Interviewer: The target is a GatB/YqeY domain-containing protein from Pseudomonadota: MPVPATPLRDTLSENTKDAMRAKDSVRVSTLRLVNAAVKDRDIAARAEDRCEGISDAEILSILAKMVKQRQESAKTYDDNGRPELAERERTEIEIVREFMPQPLSEAELKDAIAKIVEDSGATCLKDMGKIMAQLKTDFAGRVDMGKAGAVVKSHLCSS

The starting binder is: MDELKRLLIERNKLFKEAYEIDRKMENMNDKDYEKAEYKLDKIYEKIKKIYVKILKVLKKIKQ

The predicted pose of the binder on its target:
Amino acid sequence: MPVPATPLRDTLSENTKDAMRAKDSVRVSTLRLVNAAVKDRDIAARAEDRCEGISDAEILSILAKMVKQRQESAKTYDDNGRPELAERERTEIEIVREFMPQPLSEAELKDAIAKIVEDSGATCLKDMGKIMAQLKTDFAGRVDMGKAGAVVKSHLCSS
Amino acid sequence: MDELKRLLIERNKLFKEAYEIDRKMENMNDKDYEKAEYKLDKIYEKIKKIYVKILKVLKKIKQ
Repeated sequence: MPVPATPLRDTLSENTKDAMRAKDSVRVSTLRLVNAAVKDRDIAARAEDRCEGISDAEILSILAKMVKQRQESAKTYDDNGRPELAERERTEIEIVREFMPQPLSEAELKDAIAKIVEDSGATCLKDMGKIMAQLKTDFAGRVDMGKAGAVVKSHLCSS
Repeated sequence: MDELKRLLIERNKLFKEAYEIDRKMENMNDKDYEKAEYKLDKIYEKIKKIYVKILKVLKKIKQ
């Protein structure tokens, strides 16, 4: 049975309304930032004669960027003795991830890396950039690239 | 330190302003709703800039 895809922008909109009804202020503010970023890109897309705006894949790219930025902020807050601020960032990350494909498990990530290494013939650290780029392409939104980098480095250096 | 505290206060004020507008939008007619959306866009633009400034403050060589 083919399931009609609900556009991600509609899912984001409905969840924002739900968060307003639940009076969940952190969730509302997080989703409003997402909606604002999507709206900015839609406006640019219409200037290029894409009247329907950006695709779900482009929205996922925005979400991935937002997660990355918040991960960096959380690390910065931790490094500067502000764990309460890092906690807020991590809460926002979890909210955004609700609208992204499920991340790879540790086992799935290791398997994906092993396959990419095998297929590409990668043998050393200078191949790391190529492996990371392929992983990002194959599993957009499903991979913590910081964790993936550590796993790739460990595999290449242990060999 | 004073700069980070000021930025956080401003951020929280802007979030509160946005939340109050959001809360009222459910009952707005089309004209007021469009005006409220524009106001929200401006508030969130400011919040994004504050996040950039906060990161700059935290990343300076101050440690």

Designer: All the structures and binding effects here come from computation, not measurement.

Interviewer: Is the binder mutant with Leu4→Asp, Tyr19→Leu, Leu40→Ile and Ile47→Leu an improvement on the start?

Designer: No, it's predicted to be on par, so the start stays. Asp4 forms a salt bridge with the target's Arg82, Leu19 meets its Ser25 and Val28, and Ile40 sits closer against its Arg32. Leu47 still only grazes the target's Leu33. The binder's Ile54 loses the target's Tyr77, and the added contacts bring no net gain.

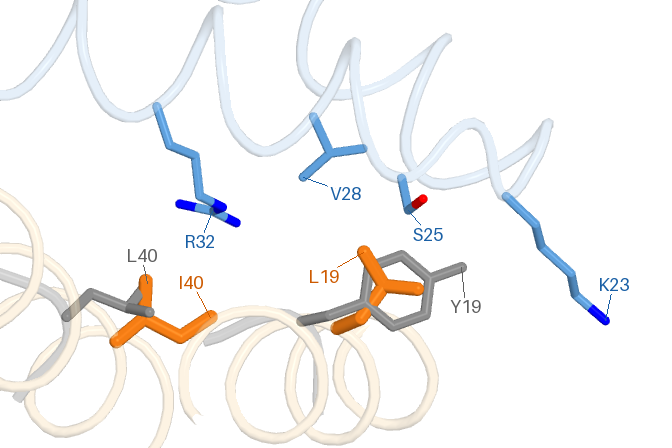
Tyr19→Leu and Leu40→Ile near the target's Lys23, Ser25, Val28 and Arg32, with old side chains gray, new ones orange and target residues blue. Dashes in these pictures mark polar contacts in a single prediction; the text goes by what most predictions agree on, which may be fewer bonds.

Interviewer: Which binds more strongly, the start or a mutant with Leu8→Arg, Asp22→Tyr, Lys59→Phe and Gln63→His?

Designer: The start, in the prediction. In the first helix, Leu8 lay against the target's Leu85 and Asp22 paired with its Arg32, while the other two positions had no lasting contact. Losing a hydrophobic contact and a charge pair could both hurt, but the mutant has no reliable pose to show which matters.

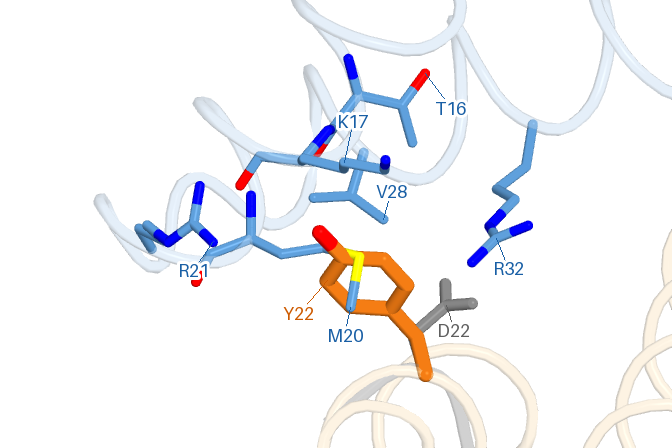
Asp22→Tyr, overlaid on the earlier design's pose, near the target's Met20, Val28 and Arg32.

Interviewer: Does Tyr44→Arg make the binder stick better?

Designer: No, predicted binding is worse. Tyr44, in the second helix, rests on the target's Arg32 and Leu33, and with arginine the binder's placement becomes uncertain. That patch probably suits a broad, uncharged ring, and a positive charge beside Arg32 may be repelled.

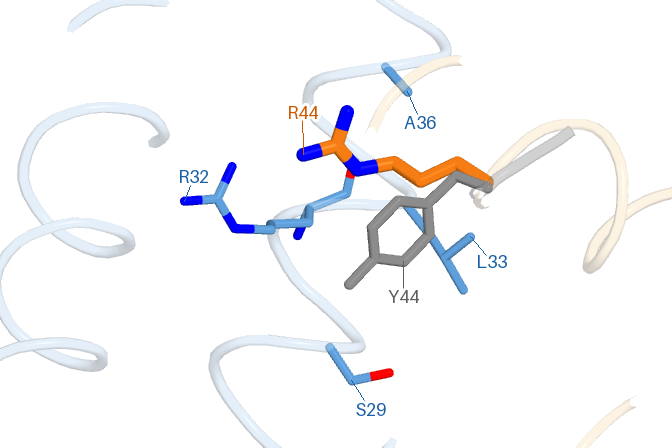
Tyr44→Arg beside the target's Ser29, Arg32, Leu33 and Ala36.

Interviewer: Would Lys48→Tyr tighten or loosen the grip?

Designer: The prediction has it tightening greatly, making this the best design so far. Lys48 touched the target's Leu33 and formed a salt bridge with its Asp40. Tyrosine gives up the bridge but covers Leu33, Ala37 and Asp40. Contacts also shift elsewhere: the binder's Met25 meets the target's Met20, and its Glu37 pairs with the target's Arg32. The gain may reflect this wider resettling as much as the ring itself.

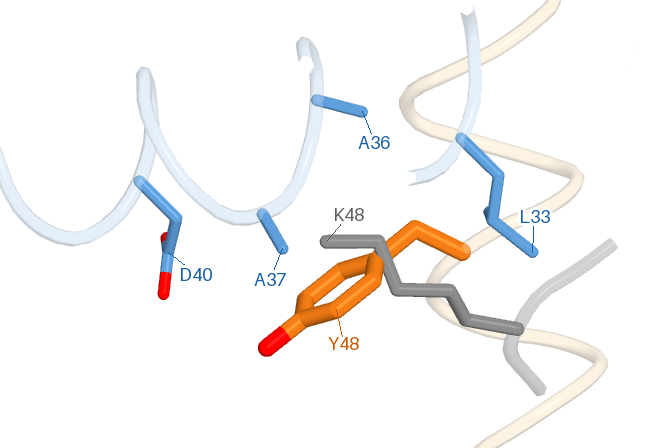
Lys48→Tyr beside the target's Leu33, Ala36, Ala37 and Asp40.

Interviewer: Is Leu40→Phe, Tyr48→Met, Tyr51→Glu and Lys62→Ala an improvement on that?

Designer: No, it's a large predicted step backward, with no dependable pose. Tyr51 lay against the target's Leu33 and Arg70 and hydrogen-bonded to its Glu92. Glutamate would remove the ring and bring acid near acid, which makes it a suspect, though the other replacements may contribute.

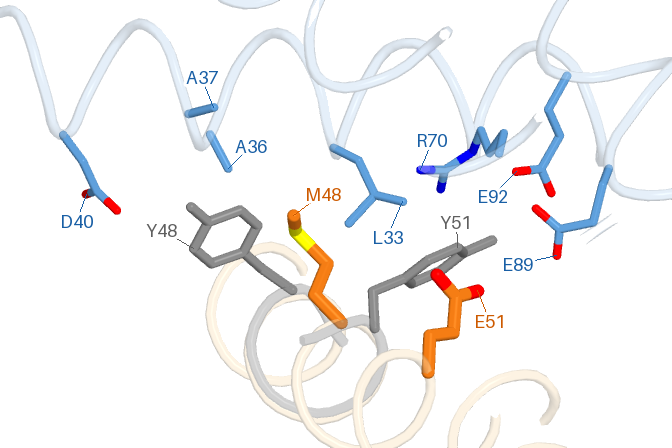
Tyr51→Glu and Tyr48→Met near the target's Leu33, Asp40, Arg70 and Glu92.

Interviewer: How does Leu55→Tyr rank against the best design so far?

Designer: The mutant appears stronger in the prediction and is carried forward. Leu55, on the second helix, touched the target's Gln69. Tyrosine keeps that contact and reaches the target's Glu72, adding a hydrogen bond. A longer side chain with a polar tip seems to suit these polar neighbours.

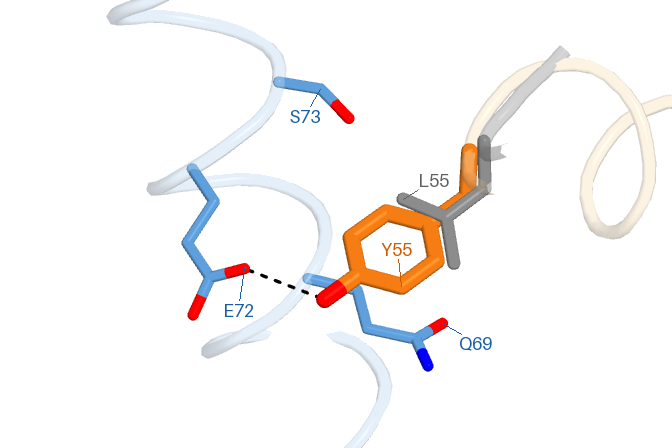
Leu55→Tyr beside the target's Gln69, Glu72 and Ser73.

Interviewer: Do Tyr19→Ala, Glu26→Asp, Tyr48→Arg and Lys60→Arg together help it stick?

Designer: No, predicted binding stays roughly where it was, and none is kept. Arg48 covers the target's Ala36, Ala37 and Asp40 as tyrosine did, adding a salt bridge to Asp40. Asp26 preserves the bridge to the target's Lys23, and positions 19 and 60 make no lasting contact either way.

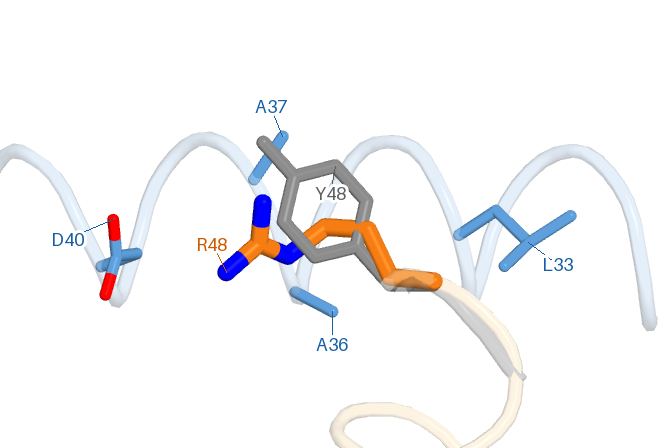
Tyr48→Arg beside the target's Ala36, Ala37 and Asp40.

Interviewer: Would Asp22→Ile tighten the grip or loosen it?

Designer: Loosen it sharply, by the prediction. At this stage Asp22 only brushes the target's Met20, Val28 and Arg32, yet with isoleucine no convincing pose emerges. Such light contacts don't explain the loss, though a short acid may fit near Arg32 better than a bulkier group.

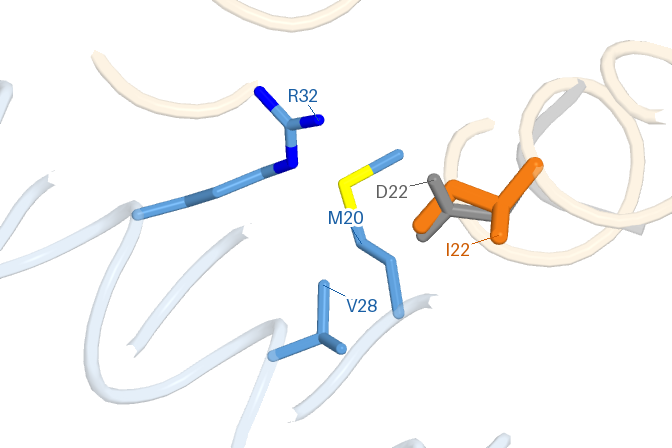
Asp22→Ile, overlaid on the earlier design's pose, near the target's Met20, Val28 and Arg32.

Interviewer: Is the mutant with Glu26→Asp, Lys39→Arg, Val52→Leu and Lys62→Ala an improvement?

Designer: Yes, a predicted improvement, and all four are carried forward. Asp26, in the loop, keeps the bridge to the target's Lys23. Leu52 newly grazes the target's Gln69, Ala62 brushes its Thr76 as lysine did, and position 39 stays out of steady contact. These small differences don't explain the gain, and no one replacement can be credited.

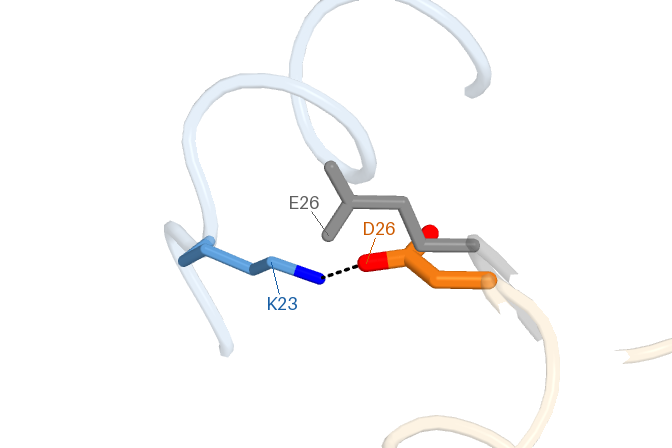
Glu26→Asp beside the target's Lys23.

Interviewer: Which binds more strongly, that design or one adding Leu4→Phe, Tyr33→Leu, Glu37→Trp and Ala62→Lys?

Designer: The best design so far is predicted to bind more strongly. Phe4 gains contact with the target's Tyr77 and Leu85, but Trp37 trades the salt bridge with its Arg32 for contact with its Met20. Bridges from the binder's Arg11 and Lys59 also disappear. The added hydrophobic contact may not repay those lost charge pairs.

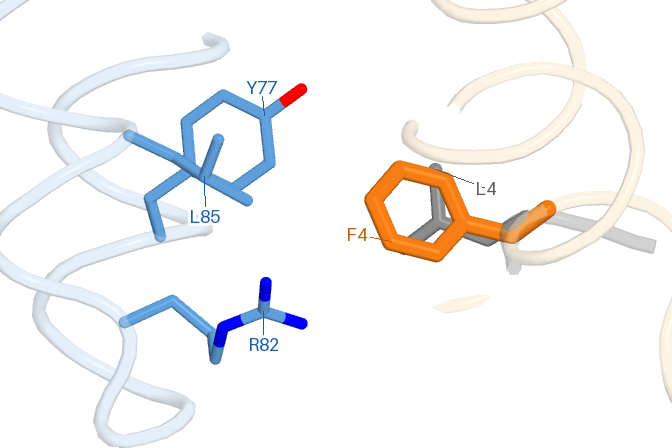
Leu4→Phe near the target's Tyr77, Arg82 and Leu85.

Interviewer: Does it stick better with Met25→Ile, Glu37→Tyr, Tyr51→Trp and Tyr55→Gln?

Designer: No, predicted binding is much worse. Ile25 still meets the target's Met20, but Tyr37 loses the bridge to its Arg32. Trp51 reaches the target's Met66 and Gln69 while giving up the hydrogen bond to Glu92, and Gln55 bonds to the target's Ser73 instead of Glu72. The binder's Tyr44 and Ile47 also leave the target's Leu33, so the damage may be shared.

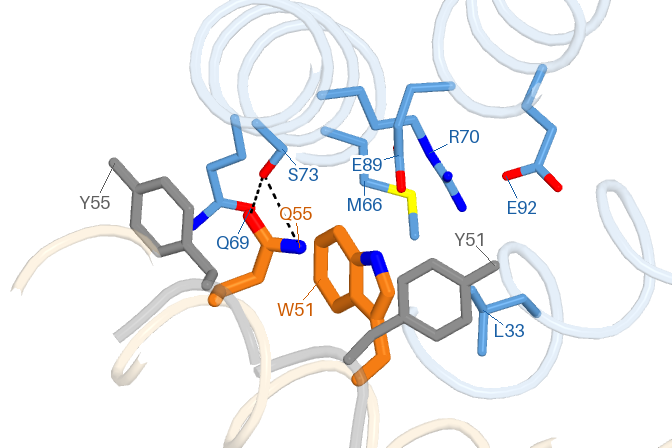
Tyr51→Trp and Tyr55→Gln near the target's Leu33, Met66, Gln69, Ser73 and Glu92.

Interviewer: What do Asp22→Glu, Ile47→Glu, Leu58→Gly and Ile61→Leu do to the grip?

Designer: They're expected to loosen it greatly, and the pose becomes unreliable. Ile47 lay against the target's Leu33, and Leu58 against its Ser73, Thr76 and Tyr77. Glutamate would put charge on a hydrophobic spot, while glycine removes a side chain and tends to destabilize helices. Both are plausible causes, though neither is isolated.

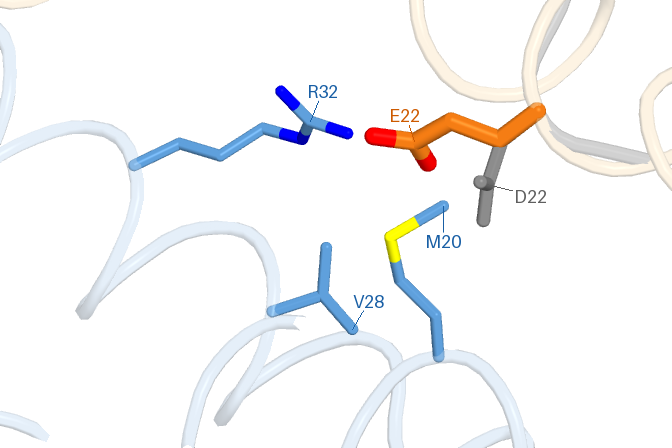
Asp22→Glu, overlaid on the earlier design's pose, near the target's Met20, Val28 and Arg32.

Interviewer: Is Leu4→Ser, Arg11→Glu, Glu37→Tyr and Ile47→Tyr an improvement?

Designer: No, it's a big step backward in the prediction. Glu11 pairs with the target's Arg88 instead of Glu89, and Tyr37 lies against the target's Lys17, Met20 and Arg32 without the former bridge. Tyr47 still meets the target's Leu33, but the binder's Tyr44 loses it, and Tyr51 loses its hydrogen bond. The new contacts seem to come at the expense of more useful ones.

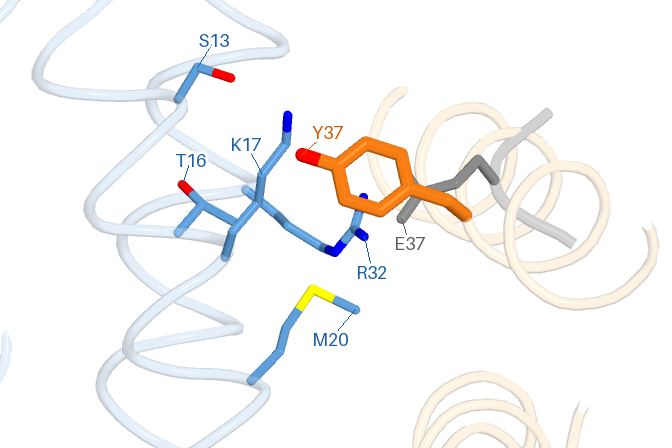
Glu37→Tyr near the target's Lys17, Met20 and Arg32.

Interviewer: How does a mutant with Glu37→Met, Leu40→Phe, Tyr44→Leu and Ile61→Val rank?

Designer: The best design so far is predicted to be far stronger, and the mutant finds no trustworthy placement. Glu37, Leu40 and Tyr44 all met the target's Arg32, and Ile61 touched its Thr76. Removing both the acid and the tyrosine around Arg32 may be too much, but the effects can't be separated.

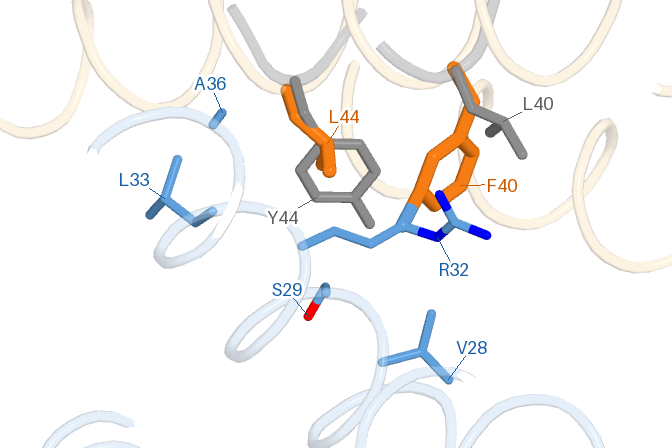
Tyr44→Leu and Leu40→Phe near the target's Ser29, Arg32 and Leu33.

Interviewer: Does Tyr48→Lys make the binder stick better?

Designer: No, modelled binding stays about the same, so tyrosine remains. Lysine keeps contact with the target's Ala36, loses Ala37 and restores the bridge to Asp40. This reverses the replacement that gave a large gain earlier, so with the later changes in place, the ring seems no longer to be needed.

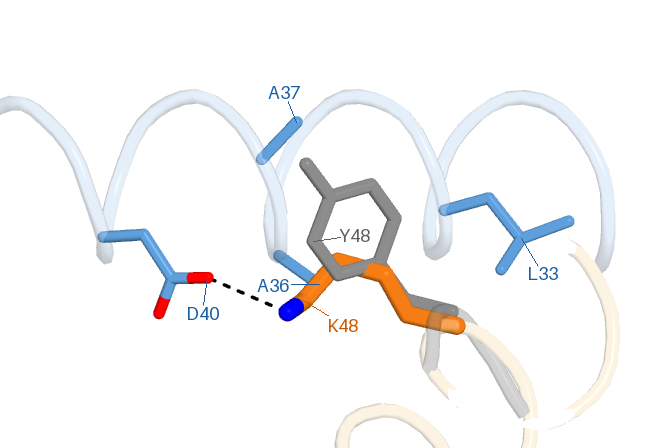
Tyr48→Lys beside the target's Ala36, Ala37 and Asp40.

Interviewer: Would Tyr48→Gln tighten or loosen the grip?

Designer: Likely neither, according to the prediction. Glutamine still covers the target's Ala36 and Ala37, and hydrogen-bonds to the Ala37 backbone and to Asp40. Polar bonds apparently can stand in for the ring here.

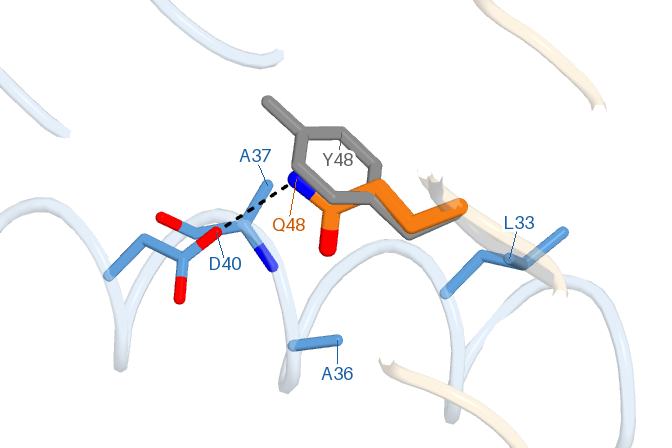
Tyr48→Gln beside the target's Ala36, Ala37 and Asp40.

Interviewer: Which design comes out best overall?

Designer: The one carrying Lys48→Tyr, Leu55→Tyr, Glu26→Asp, Lys39→Arg, Val52→Leu and Lys62→Ala. It has a confidently modelled interface and is predicted to bind far better than the start.

Its sequence is: MDELKRLLIERNKLFKEAYEIDRKMDNMNDKDYEKAEYRLDKIYEKIYKIYLKIYKVLKKIAQ

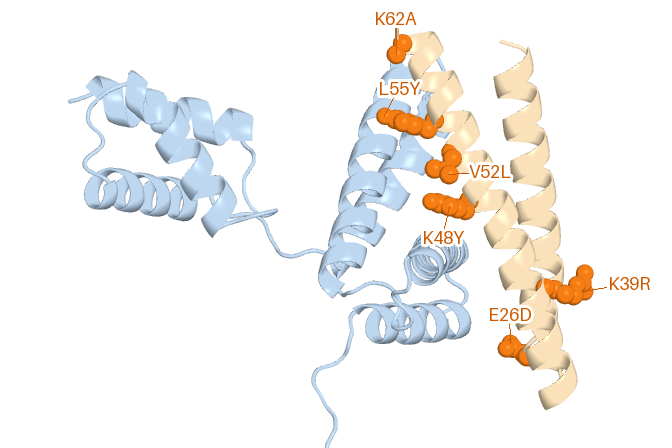
The whole final complex, with the target pale blue, the binder pale orange and side chains that differ from the start as orange spheres.

Interviewer: What does this target want from a binder?

Designer: The predictions favor a second helix with Tyr44, Ile47 and Tyr51 around the target's Leu33, and Leu58 against its Thr76 and Tyr77. They favor tyrosines at binder positions 51 and 55, whose hydroxyls can bond to the target's Glu92 and Glu72. Position 48 benefits from tyrosine early on, but later accepts lysine or glutamine.

Around that core, the best design sets Leu8, Phe15 and Met25 against the target's Leu85, Ser29 and Met20. It also matches charges, pairing Glu37, Asp26, Arg11 and Lys59 with the target's Arg32, Lys23, Glu89 and Glu72, respectively.

Avoid arginine at binder position 44 and isoleucine at 22, each predicted to harm binding alone. With less certainty, since these came in groups, the predictions also disfavor other replacements of Asp22, losing the acid at 37, adding one at 47 or 51, and stripping the side chain from 58.